# Designing a nanobody against killer suppression protein HigA

The target is killer suppression protein HigA from Microcystis.

Target sequence: MDIVFKEKKFENECNSQRSLKKQYGEKMAKKIRQRLDDLKAVIVLEEMRSLPGRCHELLYNRAGQLSLDLVHPLRLIFEPANIPIPQKADGGIDWKKVTAVVIIGIDDTHD

Starting nanobody, numbered sequentially rather than by an antibody scheme: QVQLVESGGGSVQAGGSLRLSCAASGKTYEIKAMGWFRQAPGKEREGVAALNTDDGSTYYADSVKGRFTVSLDNAKNTVYLQMNSLKPEDTALYYCAASQYATVSKSSFKFFDYWGQGTQVTVSA

Here is the predicted structure of the unmutated complex.
């Protein structure tokens, strides 16, 4: 899929494996790279269901966002970037039609 | 809302220069990138140049690289396009645009979601 970043600082960190390792450590840097490479490689968001990282939609105050597992308890947070955002008839995200994502950042998304 | 107001279009001879301006107003704190598009008659609209509003990083289409410069006056929320060494193939309707996303690349142009009305640039041989 096409990937864009919400914030320039995180984009700059992700554009260099050395910067990722320096900022987050080797284990986190490896996970971040893997998740971004998977997101780039798939054609539509639906394909992320069959990949590691438990890709799922967030709820409540984060509705409309999705997460991928990093090193516990941290998650990679992202959103659909298609204009307009593809929706099912019931108002949920239509993962089969999402072809682009915006990377928000890293956060701890307690259940 | 974000509003974009363009100015500076006109006619010049080949080899000449023009400077386009685009003032942003409204919820400008949501803007992470600003840029310029163009559409020649019978062609699809294409991204020309873009700039990240935070660190000033830029992207240029290959057809304009080295001739066009995008810049920002952050105090005025105004983006400029300095167009030098103009060619007849630069003739187009030029649009200012803005994005809520920080990424500035060839692929990022399809995610610009605020648009100006366009200003005509005509370059005669």

All structures and binding effects here are computed, and would need experiments to confirm them.

## 1. Y101K

What happens when lysine replaces Tyr101 in the nanobody's CDR3 loop?

Result: The design is predicted to bind far worse. Tyr101 rests against the target's Val4, Lys6 and Val102, whereas the lysine variant has no reliable pose. A positive charge probably suits neither the two valines nor the neighbouring lysine.

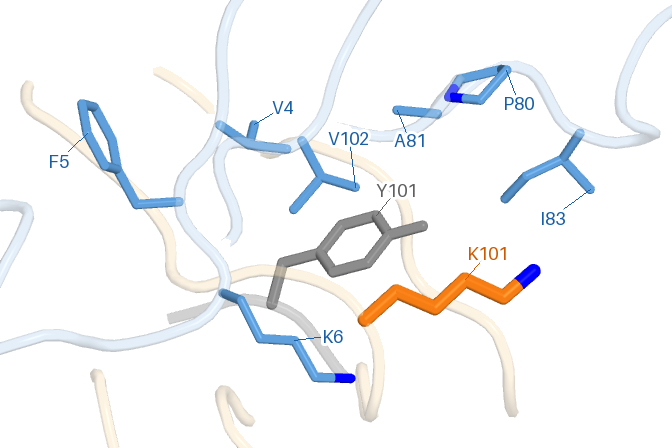
Y101K laid onto the earlier pose, with the old side chain gray, the new one orange, and target residues including Val4, Lys6 and Val102 blue. In every panel, a dashed line is a polar contact in that particular model; the discussion ignores those that don't recur across predictions.

## 2. T103S

How much does one methyl group in CDR3 matter?

Result: T103S brings a large predicted loss. Thr103 touches target Val4 and Glu11, and hydrogen-bonds to Glu11 and the Phe5 backbone. Serine keeps the hydroxyl, yet the complex becomes uncertain, suggesting that the methyl helps seat this residue.

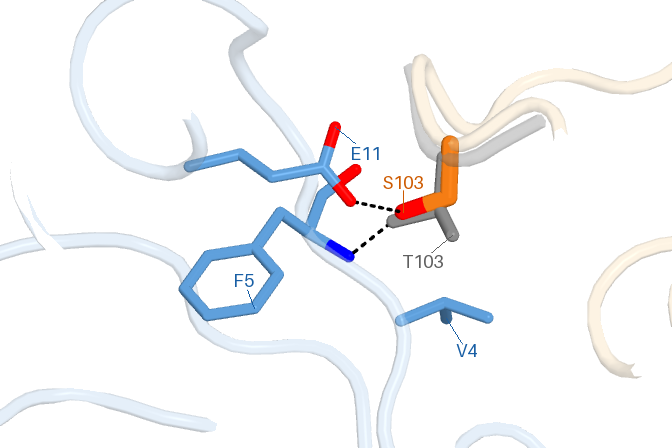
T103S beside target Val4, Phe5 and Glu11.

## 3. D55Q

In CDR2, what follows from exchanging Asp55 for glutamine?

Result: The design underperforms badly in silico. Asp55 lies against target Lys8, while the variant cannot be placed with confidence. Losing a negative charge near that lysine may matter, although the two form no modelled salt bridge.

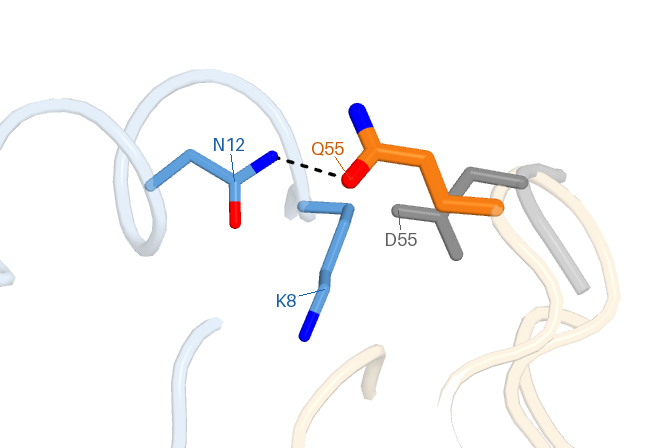
D55Q near target Lys8 and Asn12.

## 4. S108E, K110Y and F112Y

How do these three CDR3 substitutions fare together?

Result: They are far inferior by the score, with no dependable pose. In the template, Lys110 forms a salt bridge with target Asp2, while Ser108 and Phe112 only graze target Val4 and Ile83, respectively. Tyrosine cannot keep that bridge, but no single substitution can be blamed.

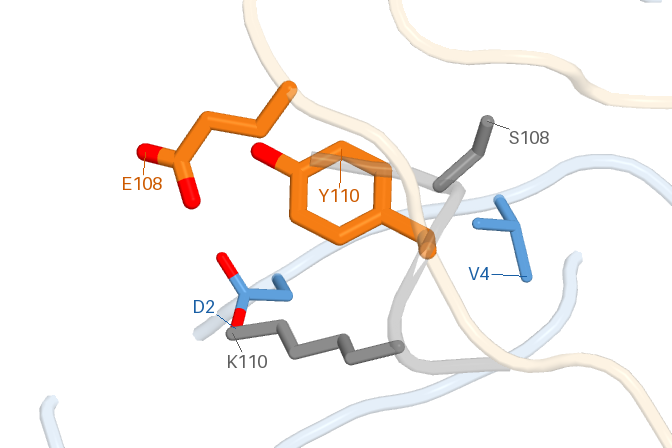
K110Y and S108E laid onto the earlier pose, near target Asp2 and Val4.

## 5. N52D

What if CDR2's Asn52 becomes a negatively charged aspartate?

Result: This is predicted to be very harmful. Asn52 contacts target Lys8, so an acid might seem a natural partner, yet no convincing complex emerges. The contacts do not explain why.

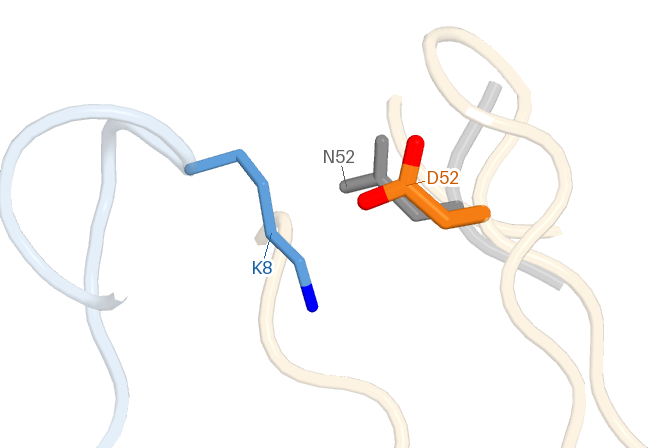
N52D next to target Lys8.

## 6. F111A

What does trimming CDR3's Phe111 to alanine do?

Result: Predicted binding is much worse, so the starting nanobody remains the template. The ring covers the target's Asp2, Val4, Ala81 and Ala100. Alanine gives no trustworthy pose, probably because it is too small to fill this largely nonpolar patch.

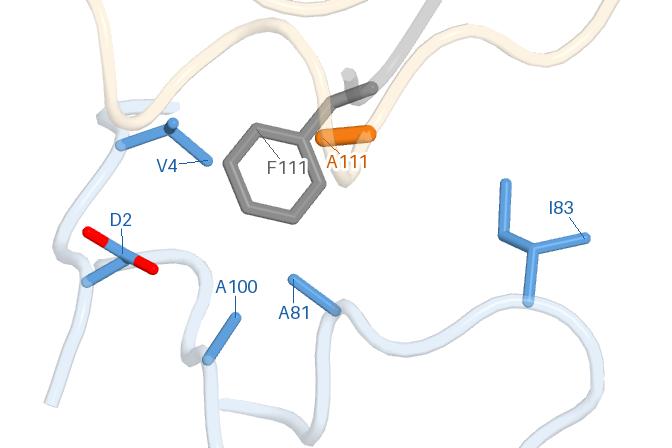
F111A among target Asp2, Val4, Ala81 and Ala100.

## 7. Y101F

What comes of removing just the hydroxyl from the nanobody's Tyr101?

Result: Y101F outperforms in silico and becomes the template. Phe101 keeps the contacts with target Val4 and Val102 and gives up the one with Lys6. A plain hydrocarbon ring plausibly suits the valines better, with no hydroxyl to strip of water.

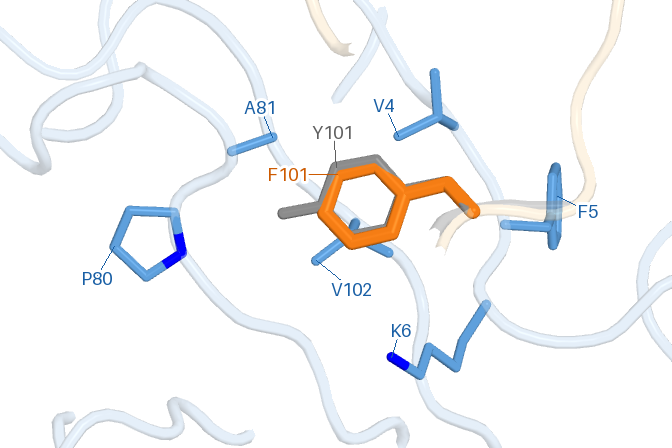
Y101F with target Val4, Lys6 and Val102.

## 8. Q100E, F111L and D113P

How does CDR3 respond to glutamate, leucine and proline at these positions?

Result: The combination is a predicted gain, and all three substitutions enter the template. Where Gln100 hydrogen-bonds to target Lys6, Glu100 offers it a salt bridge and a backbone hydrogen bond. Leu111 leaves target Asp2 but still covers the target's Val4, Ala81 and Ala100. Pro113 settles against target Ile83, which Asp113 hardly reaches.

Elsewhere, nanobody Lys32 gains contact with target Lys6, and Phe101 loses target Val102. Both charge pairing and nonpolar packing could contribute, but their effects cannot be separated.

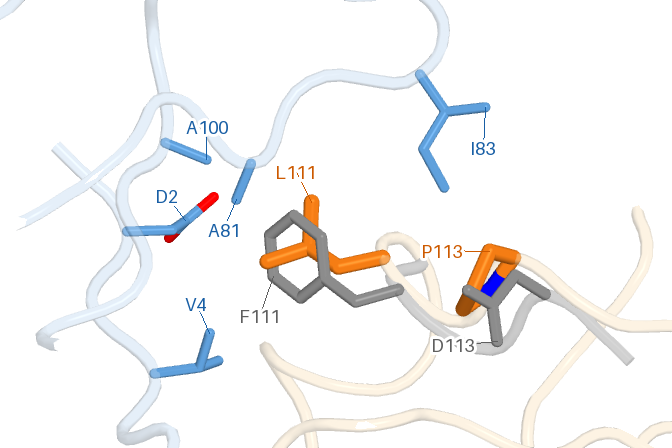
F111L and D113P facing target Val4, Ala81, Ile83 and Ala100.

## 9. L111K

What happens with lysine in place of the nanobody's new Leu111?

Result: The predicted loss is large, and the binding pose becomes unclear. Leucine sits on the target's Val4, Ala81 and Ala100, whose side chains cannot compensate a buried charge. This position appears to need hydrophobic character as well as size.

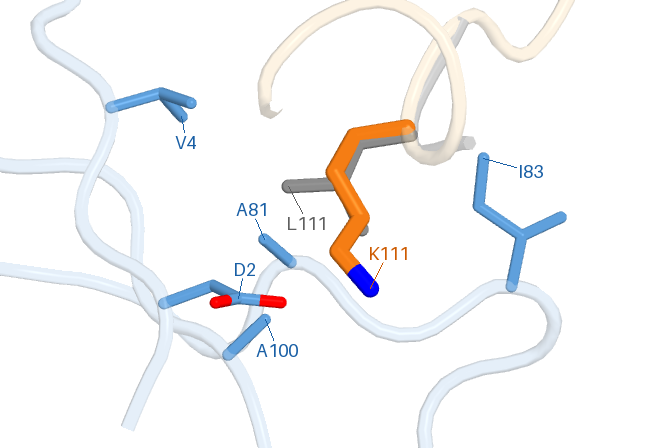
L111K near target Val4, Ala81 and Ala100.

## 10. F101M

How does a flexible methionine compare with the nanobody's Phe101?

Result: It is inferior by the score. Met101 reaches both Val4 and Val102 of the target, while the template's phenylalanine contacts only Val4. The extra contact is no guide here; perhaps a rigid ring pays less to hold its position.

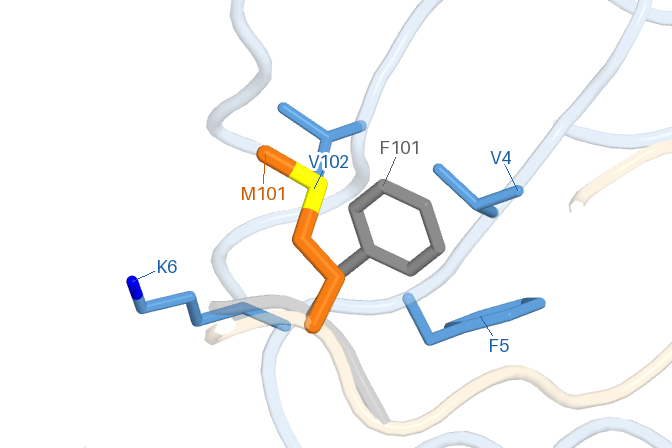
F101M beside target Val4 and Val102.

## 11. T103S

What does serine at nanobody position 103 do in the current template?

Result: It is predicted to bind worse. Ser103 retains the contact with target Val4 and the hydrogen bonds to Glu11 and the Phe5 backbone, but loses threonine's packing against Glu11. This supports the idea that the methyl adds a fit that hydrogen bonds alone do not supply.

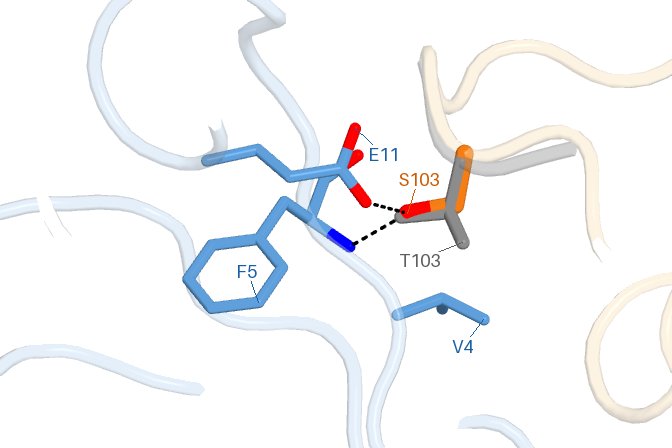
T103S with target Val4, Phe5 and Glu11.

## 12. F101W

What about a larger ring, tryptophan, at nanobody position 101?

Result: The design strongly underperforms in silico. Trp101 keeps target Val4 and adds Lys6 and Val102, but nanobody Glu100 loses its backbone hydrogen bond to Lys6. The bulkier ring may push the adjacent loop out of place.

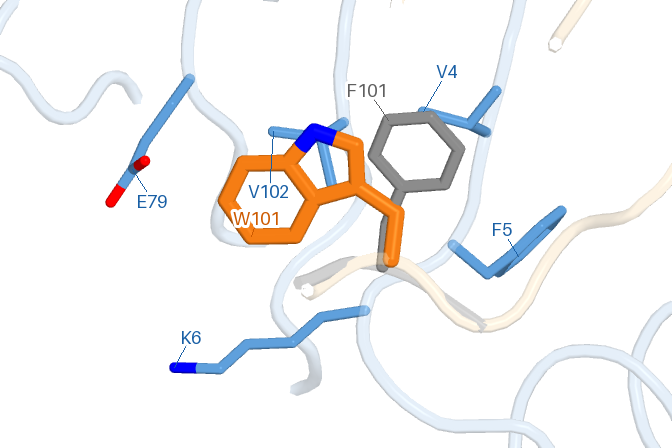
F101W among target Val4, Lys6 and Val102.

## 13. A102S

What is the effect of adding a hydroxyl to CDR3's Ala102?

Result: A102S is predicted to be harmful. Ala102 pairs backbone to backbone with target Phe5 and Lys6, and nestles against Glu7 and Lys8. Serine keeps all this and adds hydrogen bonds to target Glu11 and the Phe5 and Lys8 backbones. Those bonds may not repay the cost of taking a hydroxyl out of water.

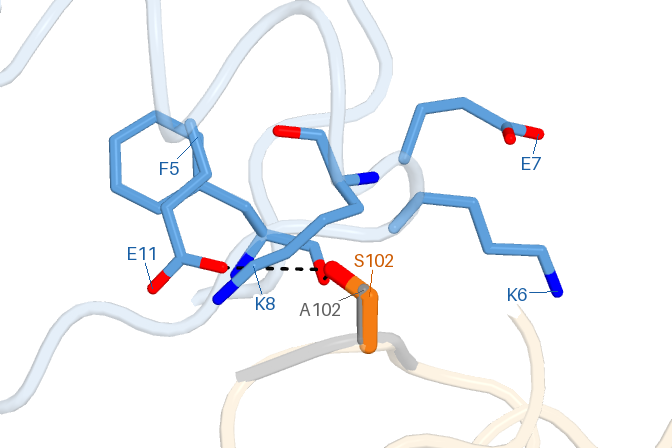
A102S alongside target Phe5, Lys6, Glu7, Lys8 and Glu11.

## 14. P113F

How does phenylalanine fare in place of the nanobody's Pro113?

Result: It is far inferior by the score. Proline leans on target Ile83, whereas the variant finds no credible pose. Both side chains are nonpolar, so proline's compact shape or backbone restraint may be what counts.

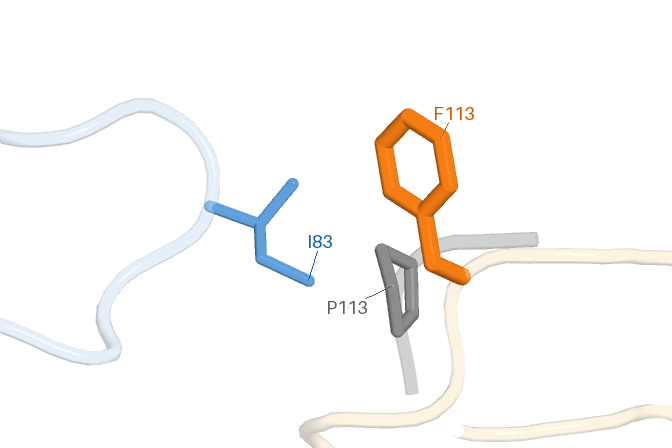
P113F next to target Ile83.

## 15. F101L, S108G and L111P

What happens when CDR3 takes leucine, glycine and proline at once?

Result: A large predicted loss follows, with no reliably modelled complex. In the template, Phe101 and Leu111 both press on target Val4, which Ser108 merely brushes. The substitutions could disturb this packing or the loop's shape, and their individual roles are unresolved.

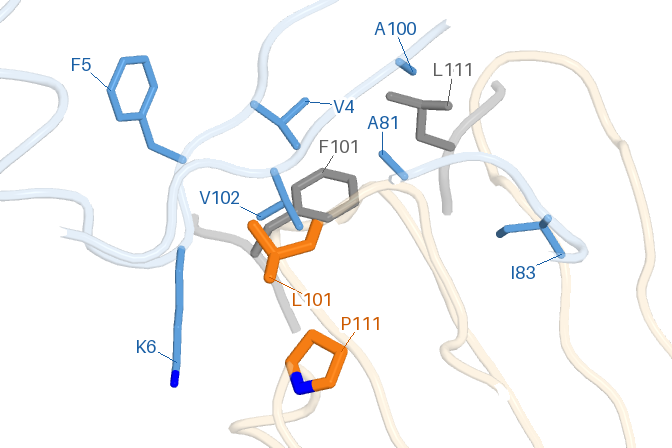
F101L and L111P near target Val4, Ala81, Ala100 and Val102.

## 16. N52P

Back in CDR2, what does proline do in place of Asn52?

Result: N52P is predicted to be helpful and joins the template. Pro52 contacts target Lys8, as asparagine does. Meanwhile, nanobody Asp55 loses its contact with Lys8, Ser57 its hydrogen bond to the same residue, and Lys32 its contact with target Lys6. These changes do not explain the gain, though proline might stabilize a favorable loop shape.

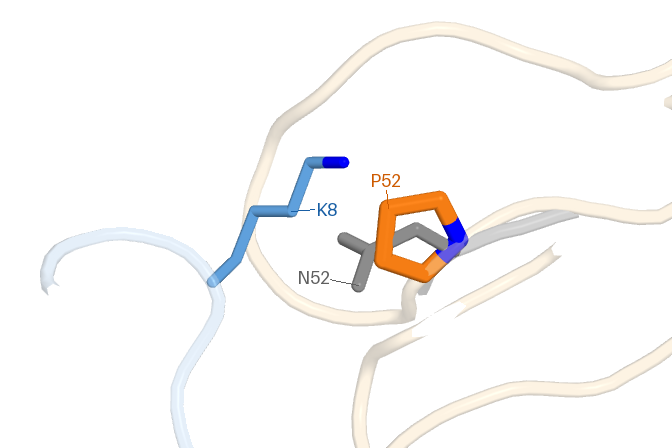
N52P beside target Lys8.

## 17. E100Q, T103K and S107T

How does this CDR3 combination compare with the updated template?

Result: It is predicted to bind much worse, and its placement is uncertain. The template's Glu100 bonds through its backbone to target Lys6, Ser107 skims target Asp2, and Thr103 fits against target Val4, Phe5 and Glu11. Lysine probably cannot mimic threonine's short hydrogen-bonding side chain, although the other substitutions may also contribute.

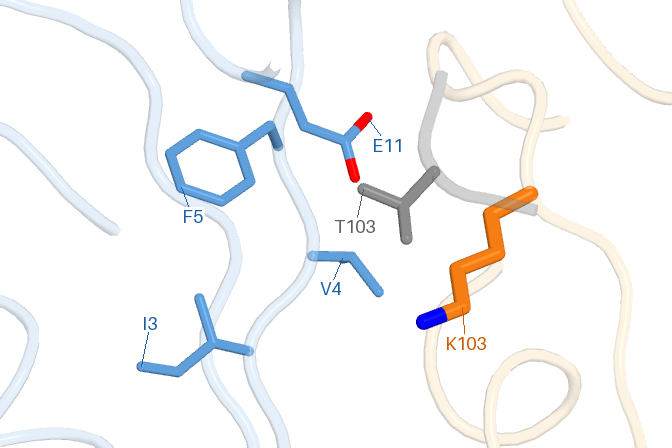
T103K with target Val4, Phe5 and Glu11.

## 18. F101N

What if the nanobody's Phe101 becomes a small, polar asparagine?

Result: The substitution is predicted to be very harmful. The ring that meets target Val4 is gone, and no well-defined pose remains. An amide is presumably a poor partner for that nonpolar surface.

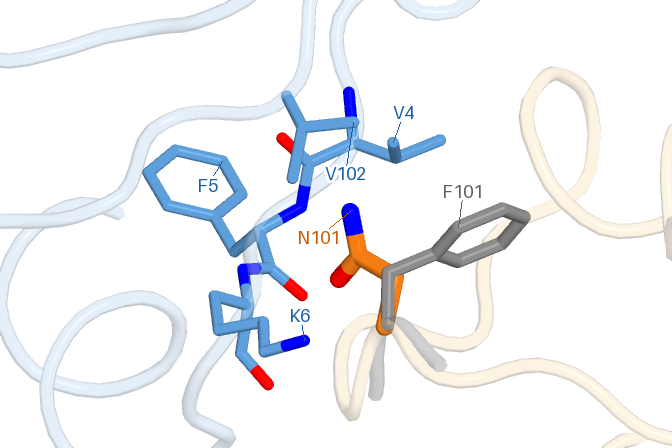
F101N laid onto the earlier pose, near target Val4 and Val102.

## 19. F101Y

What does restoring the nanobody's original Tyr101 do?

Result: It underperforms in silico by a wide margin. Tyrosine touches target Val102 as well as the Val4 that phenylalanine contacts, so lost packing is not the explanation. As in design 7, the hydroxyl seems to carry a cost.

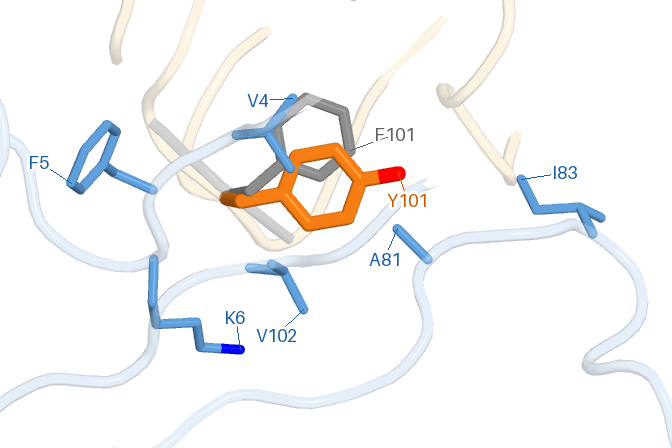
F101Y beside target Val4 and Val102.

## What the target wants from a binder

The best overall is design 16, which carries N52P, Q100E, Y101F, F111L and D113P. It is predicted to bind far better than the starting nanobody, with a confidently modelled interface.

Final sequence: QVQLVESGGGSVQAGGSLRLSCAASGKTYEIKAMGWFRQAPGKEREGVAALPTDDGSTYYADSVKGRFTVSLDNAKNTVYLQMNSLKPEDTALYYCAASEFATVSKSSFKLFPYWGQGTQVTVSA

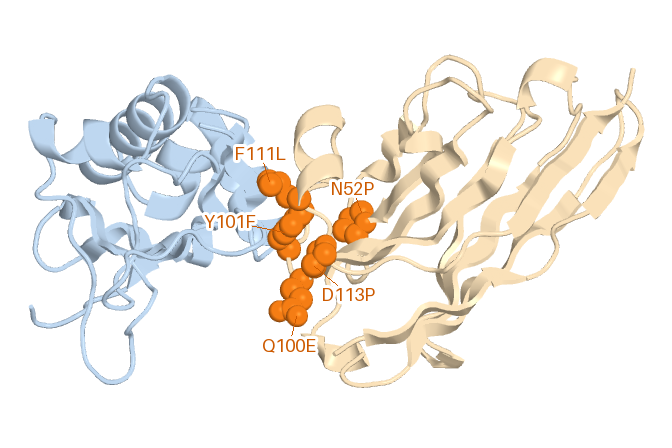
The final complex, with the target pale blue, the nanobody pale orange and side chains that differ from the start as orange spheres.

The predictions favor a CDR3 that pairs with the target's backbone at Phe5 and Lys6, using a small Ala102 followed by Thr103, which also hydrogen-bonds to target Glu11. They favor well-sized nonpolar side chains around that core: Phe101 on target Val4, Leu111 on target Val4, Ala81 and Ala100, and Pro113 on target Ile83.

In the final model, nanobody Lys32 and Lys110 form salt bridges with target Glu7 and Asp2, respectively, and Pro52 meets target Lys8. Nanobody Glu100 keeps its backbone hydrogen bond to target Lys6, though no longer the salt bridge. Nanobody Asp54 lies near target Glu7, a possible repulsion that remains untested.

On the nanobody, the predictions argue against polar, flexible or oversized replacements for Phe101, serine at 102 or 103, alanine or lysine at 111, phenylalanine at 113 and aspartate at 52. They favor side chains of suitable size and polarity over those that simply add contacts.